Binding this site on a phosphoesterase from Bacillota means satisfying mixed chemistry. Nonpolar side chains lie among charged ones on a group of strands, with acidic loops nearby, so a small protein has to cover greasy surface without stranding polar groups that give up their water.

Target sequence: MKVCLALLVDYKLQNYARKIAFDINRKYNTGFIAARLPQHVTLGPLFEVQDIKYVEEYFDFLAKSLKPLEIKFTSIDLRIIGDEKDGLGVLWMDIEENDNLRELHNRIYKDIGERSWKADEIFGDGIYHFHSTIALGKQPPYVYKEIYDNIQNKQIDYTCLVKEIALFCPSDDENRMGTYITYKKLPLGGEE

The starting design is a 63-residue minibinder: MRYIEIVATDGDNPEDLFQAFIREFRPYLSRSQLDRLRRALNRGDKKELIDAMIDIAMRYYGQ

Predicted complex (target, then binder):
């Protein structure tokens, strides 16, 4: 199964992003593909494991070894992939580059390799762009452009103190988009 | 500062779509993903190319 690791945003951003997801769904029928998970920042590649138990030991160790970290969310951004009718539209919260977050991403990537877990090729060769997805995919891209254009204030400029890490796994062997669920979440840090 | 990033083009030309996608996603692509995109482009099927681009983008954005 393919799993991933993510940081959970604070309660203010959970509410903020969820309100946007609900509001746009009522008007535009955008659904809740992203909102099936808590609002999060994906840390590393999807990676293949035979049994969730093997990654759970690593996850427990990782969570205990980390401290809470600050992440600055800057703005609501729009991404459009492909044709404006047949492509993918994505609305997300963009994140200012952060040395601690980058180091954590790189550490996870290295740790996956050392354990011979096969990482997803999508994240293997590039510089990962940190983000937190609000909504995507159910409507054509031109709908997401209209939503984006109608958001009155796209600035966030909020520094979140992230205190929780999560392990996500598939809920269904055959489902496509939006099949991931929270397997486990733990507080960051052995400092208290 | 507000930010819009568009990876779409005005035209229906598969080559233009491919170049726009590569410009934005090149740092994130593996060789096998790039080869998949090139195969779709070489077959000249715009729908297949867009579907391949969506599959890649969903793994990046749709966690």
């Amino acid at each position: 199964m393919k799993v991933c690791l993510a940081l959970l945003v604070d309660y203010k951003l959970q509410n903020y992003a969820r309100k946007i997801a609900f509001d746009i769904n009522r008007k535009y029928n955008t659904g809740f593909i992203a909102a099936r998970l808590p609002q999060h920042v994906t840390l590393g590649p999807l990676f293949e494991v035979q049994d969730i138990k093997y990654v759970e030991e690593y996850f427990d160790f990782l969570a205990k070894s980390l401290k809470p970290l600050e992440i600055k969310f800057t703005s609501i951004d729009l991404r459009i992939i492909g044709d404006e009718k047949d492509g993918l539209g994505v609305l997300w919260m963009d994140i200012e580059e952060n040395d601690n977050l980058r180091e954590l991403h790189n550490r996870i990537y290295k740790d996956i390799g050392e354990r011979s877990w096969k990482a997803d090729e999508i994240f293997g060769d590039g510089i990962y762009h940190f983000h937190s997805t609000i909504a995507l995919g159910k409507q054509p891209p031109y709908v997401y452009k209209e939503i984006y254009d109608n958001i009155q204030n796209k600035q966030i400029d909020y520094t979140c103190l992230v205190k929780e890490i999560a392990l996500f796994c598939p809920s269904d062997d055959e489902n496509r988009m939006g099949t991931y669920i929270t397997y486990k979440k733990l507080p960051l840090g052995g400092e208290e | 500062m507000r930010y819009i990033e568009i990876v779409a083009t005005d035209g229906d030309n598969p080559e233009d779509l491919f170049q726009a996608f590569i410009r934005e996603f090149r740092p994130y692509l593996s060789r096998s993903q790039l080869d998949r995109l090139r195969r779709a482009l070489n077959r000249g099927d715009k729908k297949e190319l867009i579907d391949a681009m969506i599959d890649i983008a969903m793994r990046y954005y749709g966690q």

Every structure and every effect on binding described here is computed, and none is measured. Mutations are always in the binder, and each candidate is compared with the reference, the best design up to that point. The first reference is the starting design, which the prediction cannot place on the target with confidence.

## Candidate 1

Y3W + E5Y changes two residues of the binder's first strand, neither with a known target partner. The pair is predicted to be neutral for binding and is not kept. It adds aromatic surface, but the binder's position remains uncertain.

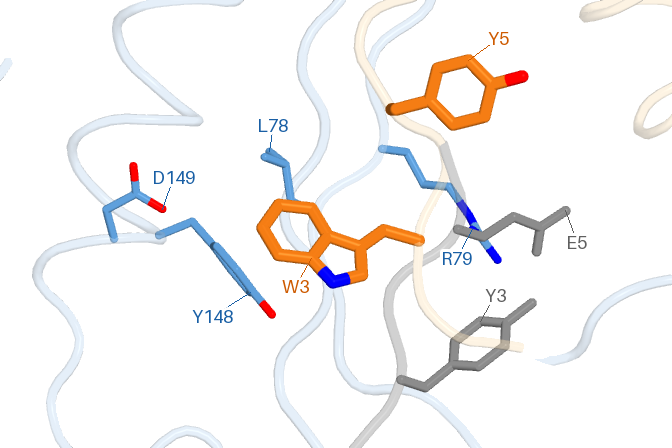
Y3W + E5Y near target L78, R79, Y148 and D149, with the old binder overlaid on the new pose, old side chains in gray, new ones in orange and target residues in blue. Here and below, any dashes link polar atoms that lie close in one sampled model; the text follows the consensus of the predictions, so the two can differ.

## Candidate 2

F25L + M53L puts leucine into helices 1 and 3, at positions with no assignable contacts. The variant's predicted affinity for the target decreases, and it is dropped. Both mutations preserve nonpolar character while altering shape, but without a reliable pose the loss cannot be traced.

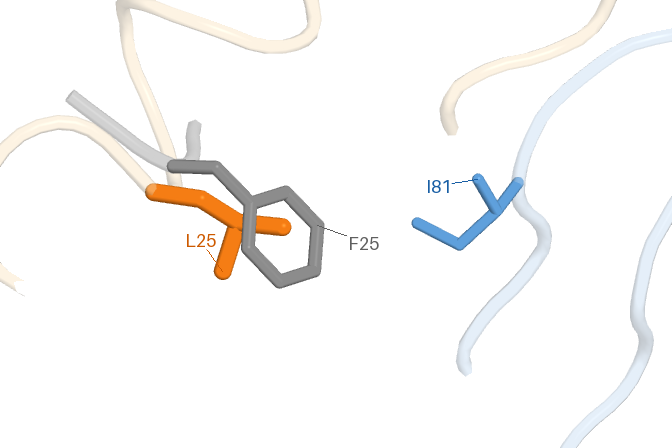
F25L beside target I81.

## Candidate 3

R2L + K46E replaces two basic residues, one in the N-terminal loop and one in helix 3, whose partners are unknown. These mutations are expected to weaken the complex and are discarded. The binder becomes more negative, though no dependable contacts show whether charge is the cause.

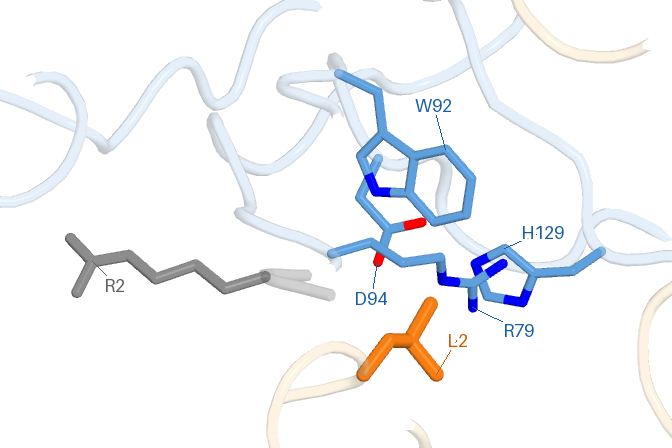
R2L near target R79, W92, D94 and H129, with the old binder overlaid on the new pose.

## Candidate 4

M1Q + R2W rewrites the first two residues, which have no established contacts. The combination is computed to be unfavorable for binding, so the reference stands. A polar amide and a large ring at the terminus still leave the binder without a definite position.

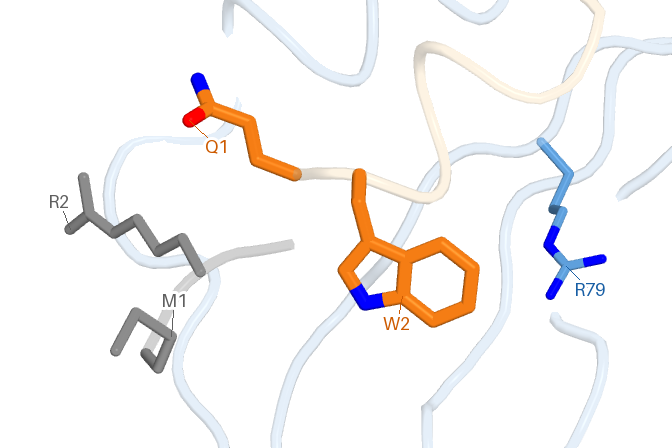
M1Q + R2W near target R79, with the old binder overlaid on the new pose.

## Candidate 5

Q33G + Y61L removes a side chain from helix 2 and an aromatic ring from helix 3, neither with a defined partner. The variant's modelled affinity is roughly maintained, and it is not adopted. The docking stays unresolved, so little can be inferred about either position.

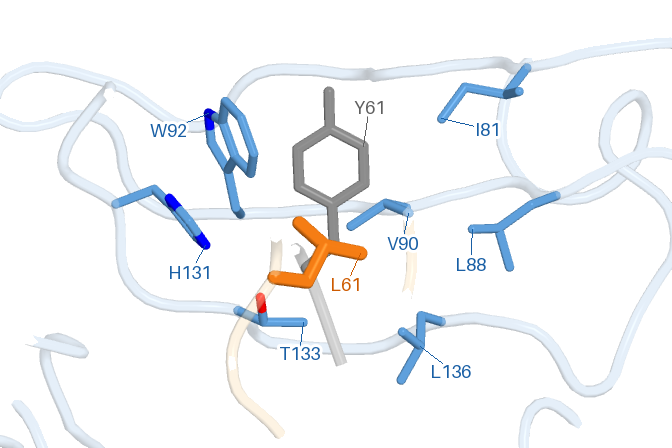
Y61L with target I81, L88, V90, W92 and L136.

## Candidate 6

Y3V + Y60H replaces tyrosines in the first strand and helix 3, again without known contacts. The pair is expected to leave the complex essentially unchanged and is set aside. Valine generally suits strands and histidine retains a ring, but no trustworthy interface emerges.

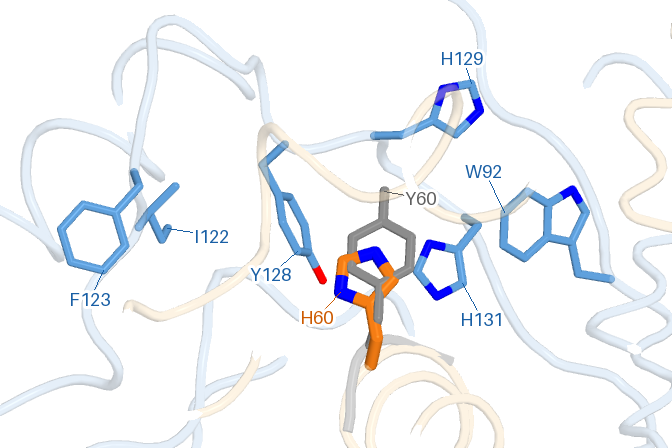
Y60H with target W92, F123, Y128 and H129.

## Candidate 7

Y3E + K46R + Y61D turns a strand tyrosine and a helix 3 tyrosine into acids and exchanges one base for another; none of the old residues has an assigned partner. The set is predicted to be unfavorable for binding and is rejected. Carboxylates are costly to bury, which may matter, but the pose is too uncertain to tell.

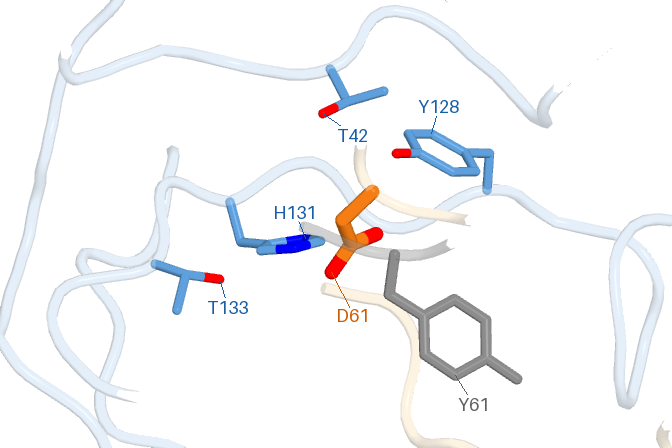
Y61D near target T42, Y128, H131 and T133, with the old binder overlaid on the new pose.

## Candidate 8

E5D + I50W shortens a strand acid and enlarges a nonpolar residue in helix 3, both lacking defined contacts. The variant's computed affinity decreases, and the reference is retained. Aspartate is a poor strand former and tryptophan needs room, although no reliable structure supports either explanation.

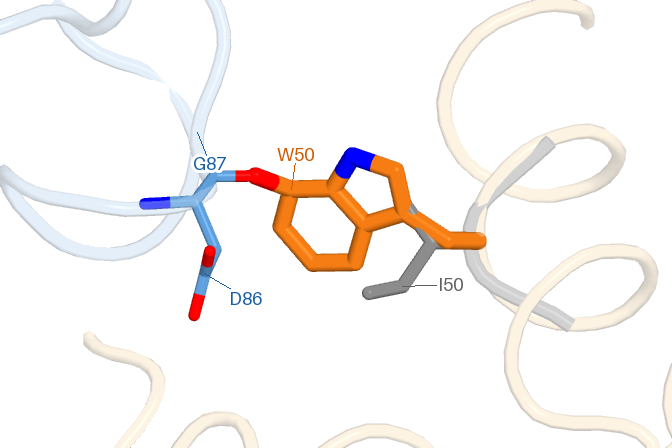
I50W near target D86 and G87, with the old binder overlaid on the new pose.

## Candidate 9

I4V + L29K trims a strand residue and adds a charge to the loop after helix 1, where the reference offers no contacts to compare. The mutations are expected to leave the complex about as stable as before and are not carried forward. V4 now rests against target R79, while K29 only grazes target E121, G124 and D125. Contact this light apparently adds little, even between a lysine and an acidic loop.

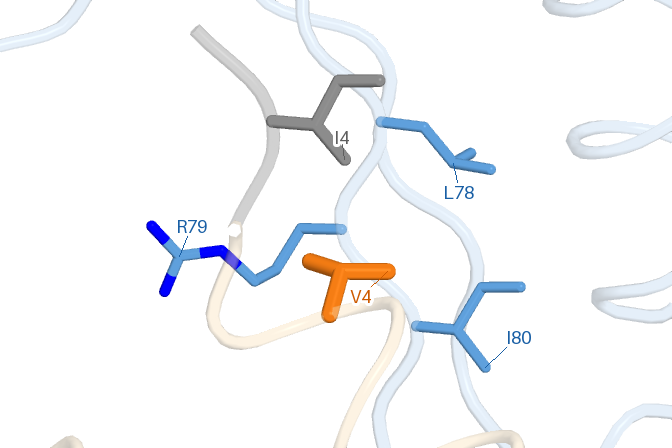
I4V with target L78, R79 and I80.

## Candidate 10

F21Q + I50L makes a helix 1 position polar and moves a side-chain branch in helix 3; neither old residue has a known partner. The pair is modelled as unfavorable for binding and is dropped. Losing phenylalanine could disturb nonpolar packing, but the binder cannot be placed well enough to confirm this.

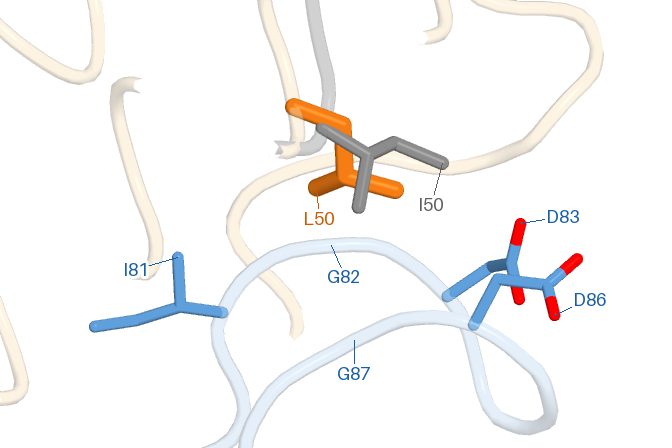
I50L with target I81, G82, D83, D86 and G87.

## Candidate 11

V7R + L29V + G62E alters the first strand, the loop after helix 1 and the end of helix 3, all without established contacts. The variant's predicted affinity is about maintained, so the reference stays. R7 forms a salt bridge with target E84, and V29 brushes target I122. E62 lies against target I33 and M177 and hydrogen bonds to the backbone of target G178. The polar gains may be offset by the cost of removing water from the new charges.

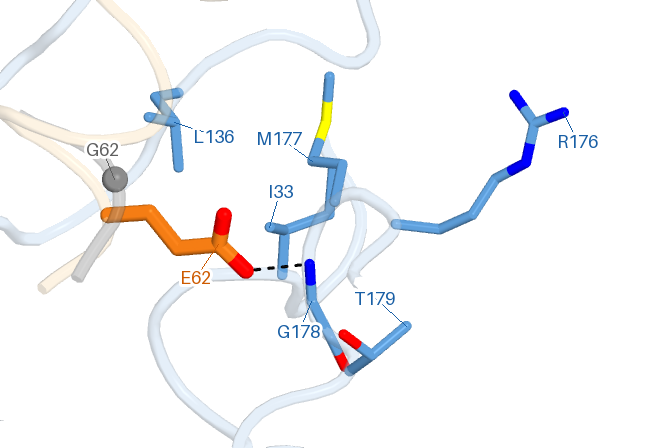
G62E with target I33, L136, M177 and G178.

## Candidate 12

E5L + Y28K removes a charge from the first strand and adds one to helix 1, at positions with unknown partners. The pair is expected to have little effect on the complex and is not kept. The model again leaves the docking undecided.

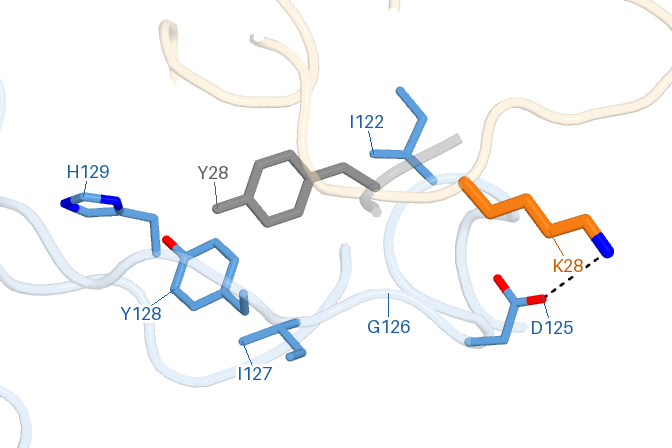
Y28K with target I122, D125, G126, I127 and Y128.

## Candidate 13

M58L + Y61W changes two residues on neighboring turns of helix 3, neither with defined contacts in the reference. The pair is predicted to be strongly favorable for binding and becomes the new reference. L58 nestles against target L88, L136 and M177, and W61 covers target R79, I80, I81, L88, V90 and W92.

Together they occupy a largely nonpolar patch, which probably anchors the helix. The broad indole of tryptophan can span more of this surface than tyrosine or leucine, and suits it better than aspartate, consistent with candidates 5 and 7. Neither mutation is tested alone, so the gain belongs to the pair.

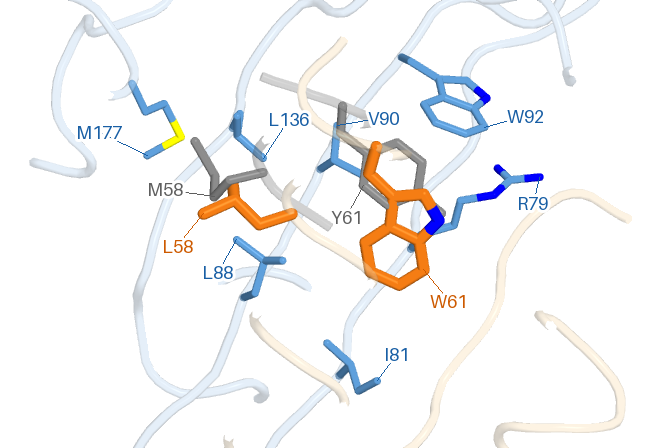
M58L + Y61W with target R79, I81, L88, V90, W92, L136 and M177.

## Candidate 14

I4F + R43A changes the first strand and helix 2. I4 makes backbone hydrogen bonds with target L78 and I80 and leans on target R79, whereas R43 has no persistent target contact. The variant's predicted affinity increases, and both mutations enter the reference.

F4 keeps these interactions and also reaches target I81, while A43 remains off the interface. Binder I54 gains contact with target I81 as binder I6 and A57 lose it. The ring plausibly covers more of the target strand without disturbing the backbone pairing, though an indirect effect of R43A cannot be excluded.

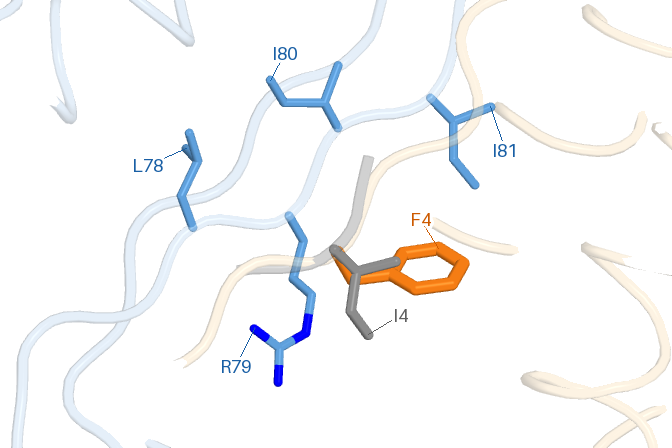
I4F with target L78, R79, I80 and I81.

## Candidate 15

M1G + R2P + F4W remodels the N-terminus and first strand. M1 has no lasting contact. R2 touches target D77, bonds through its backbone to target L78 and forms a salt bridge with target D94. F4 pairs with the backbone of target L78 and I80 and lies over target R79 and I81. The three mutations are expected to strengthen the complex and are carried forward.

The G1 backbone now hydrogen bonds to target R79. P2 keeps the bond to L78 but gives up both acidic partners, and W4 retains the contacts of F4. Elsewhere, binder T9, S30 and W61 register added contacts with target E84, E121 and L88, respectively. A larger ring and a better seated terminus may outweigh the lost salt bridge, but their contributions cannot be separated.

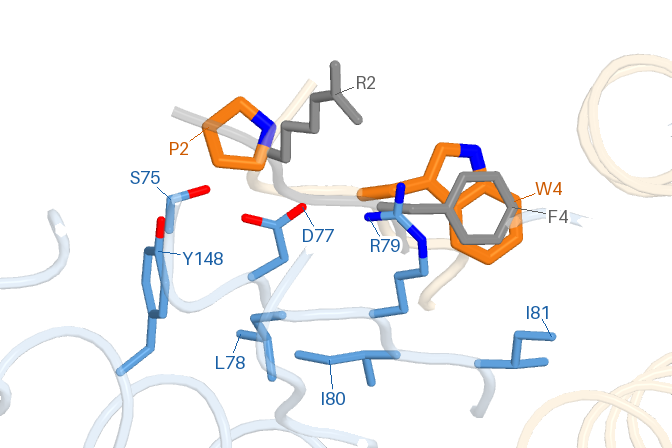
R2P + F4W with target D77, L78, R79, I80 and I81.

## Candidate 16

P2R + A20R introduces arginine in the N-terminal loop and helix 1. P2 makes a backbone hydrogen bond with target L78, and A20 has no regular partner. The pair is computed to be neutral for binding, and the reference is unchanged.

R2 keeps the backbone bond and regains target D77, while R20 finds no stable contact. Other interactions reshuffle: binder Y28 moves from target Y128 to F123, binder Q63 meets target I122, and binder R59 loses its salt bridge with target D120. The result suggests that proline and arginine serve similarly at position 2, where both preserve the backbone bond.

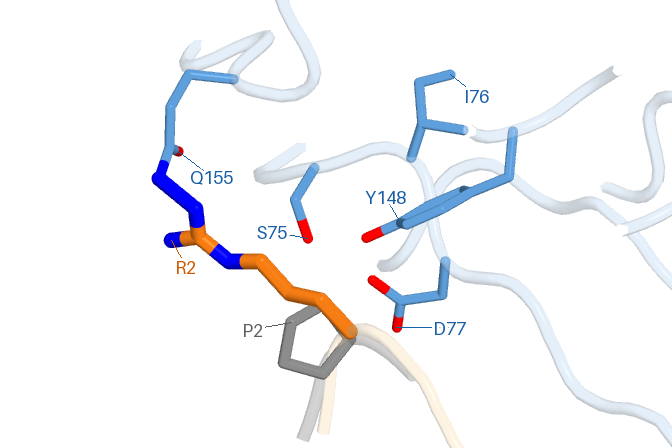
P2R with target S75, I76, D77 and Y148.

## Candidate 17

W4V + F25M replaces two aromatic residues, in the first strand and helix 1. Both touch target I81, and W4 also covers target R79 and pairs with the backbone of target L78 and I80. The variant's predicted affinity decreases sharply, and it is rejected.

V4 only skims target L78 and R79, and M25 has no sustained contact. Backbone bonds from binder P2 and I6 to target L78 and G82 disappear, as does the salt bridge between binder E5 and target K145. New helix 3 contacts, including a salt bridge from binder K46 to target D83, do not compensate. The two rings together probably help hold the strand in register. Valine at position 4 causes no predicted loss in candidate 9, but that reference has no settled interface to lose.

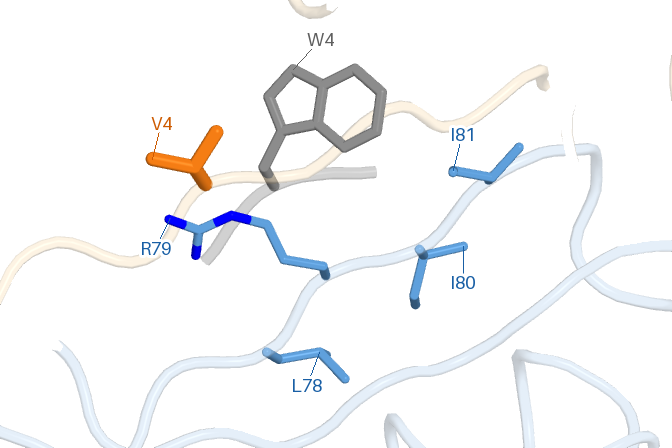
W4V with target L78, R79, I80 and I81.

## Final design

The best design is candidate 15, which carries M1G + R2P + I4W + R43A + M58L + Y61W. Its interface is modelled with confidence, and its predicted binding is far better than that of the starting design.

Final sequence: GPYWEIVATDGDNPEDLFQAFIREFRPYLSRSQLDRLRRALNAGDKKELIDAMIDIALRYWGQ

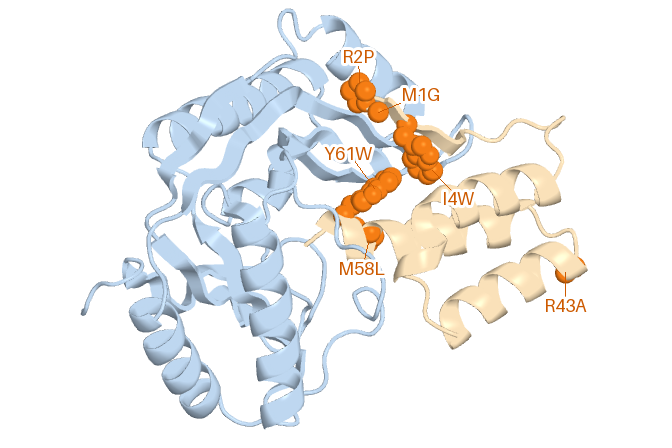
The whole final complex, with the target in pale blue, the binder in pale orange and side chains that differ from the start as orange spheres.

## What the target favors

The predictions favor a binder that pairs a strand with the target's backbone and covers the adjoining nonpolar patch with a helix. Binder residues 2, 4, 6 and 8 make backbone hydrogen bonds along target L78, I80 and G82. Position 4 does best with an aromatic side chain over target R79 and I81, and binder F21, F25, M53 and I54 add nonpolar cover around I81. In helix 3, the favored combination is leucine at 58, against target L88, L136 and M177, with tryptophan at 61, reaching target I81, V90 and W92.

Around this center, binder Y3 meets target Y148, and binder Y28 and Y60 meet target Y128. Salt bridges join binder E5 to target K145 and binder R59 to target D120, although the latter is lost in candidate 16 without an overall predicted penalty.

The predictions argue against giving up the rings at 4 and 25 together, and against relying on added charges at the periphery. Polar replacements at 21 or 61 also warrant caution, though that evidence comes only from combined mutations with uncertain poses.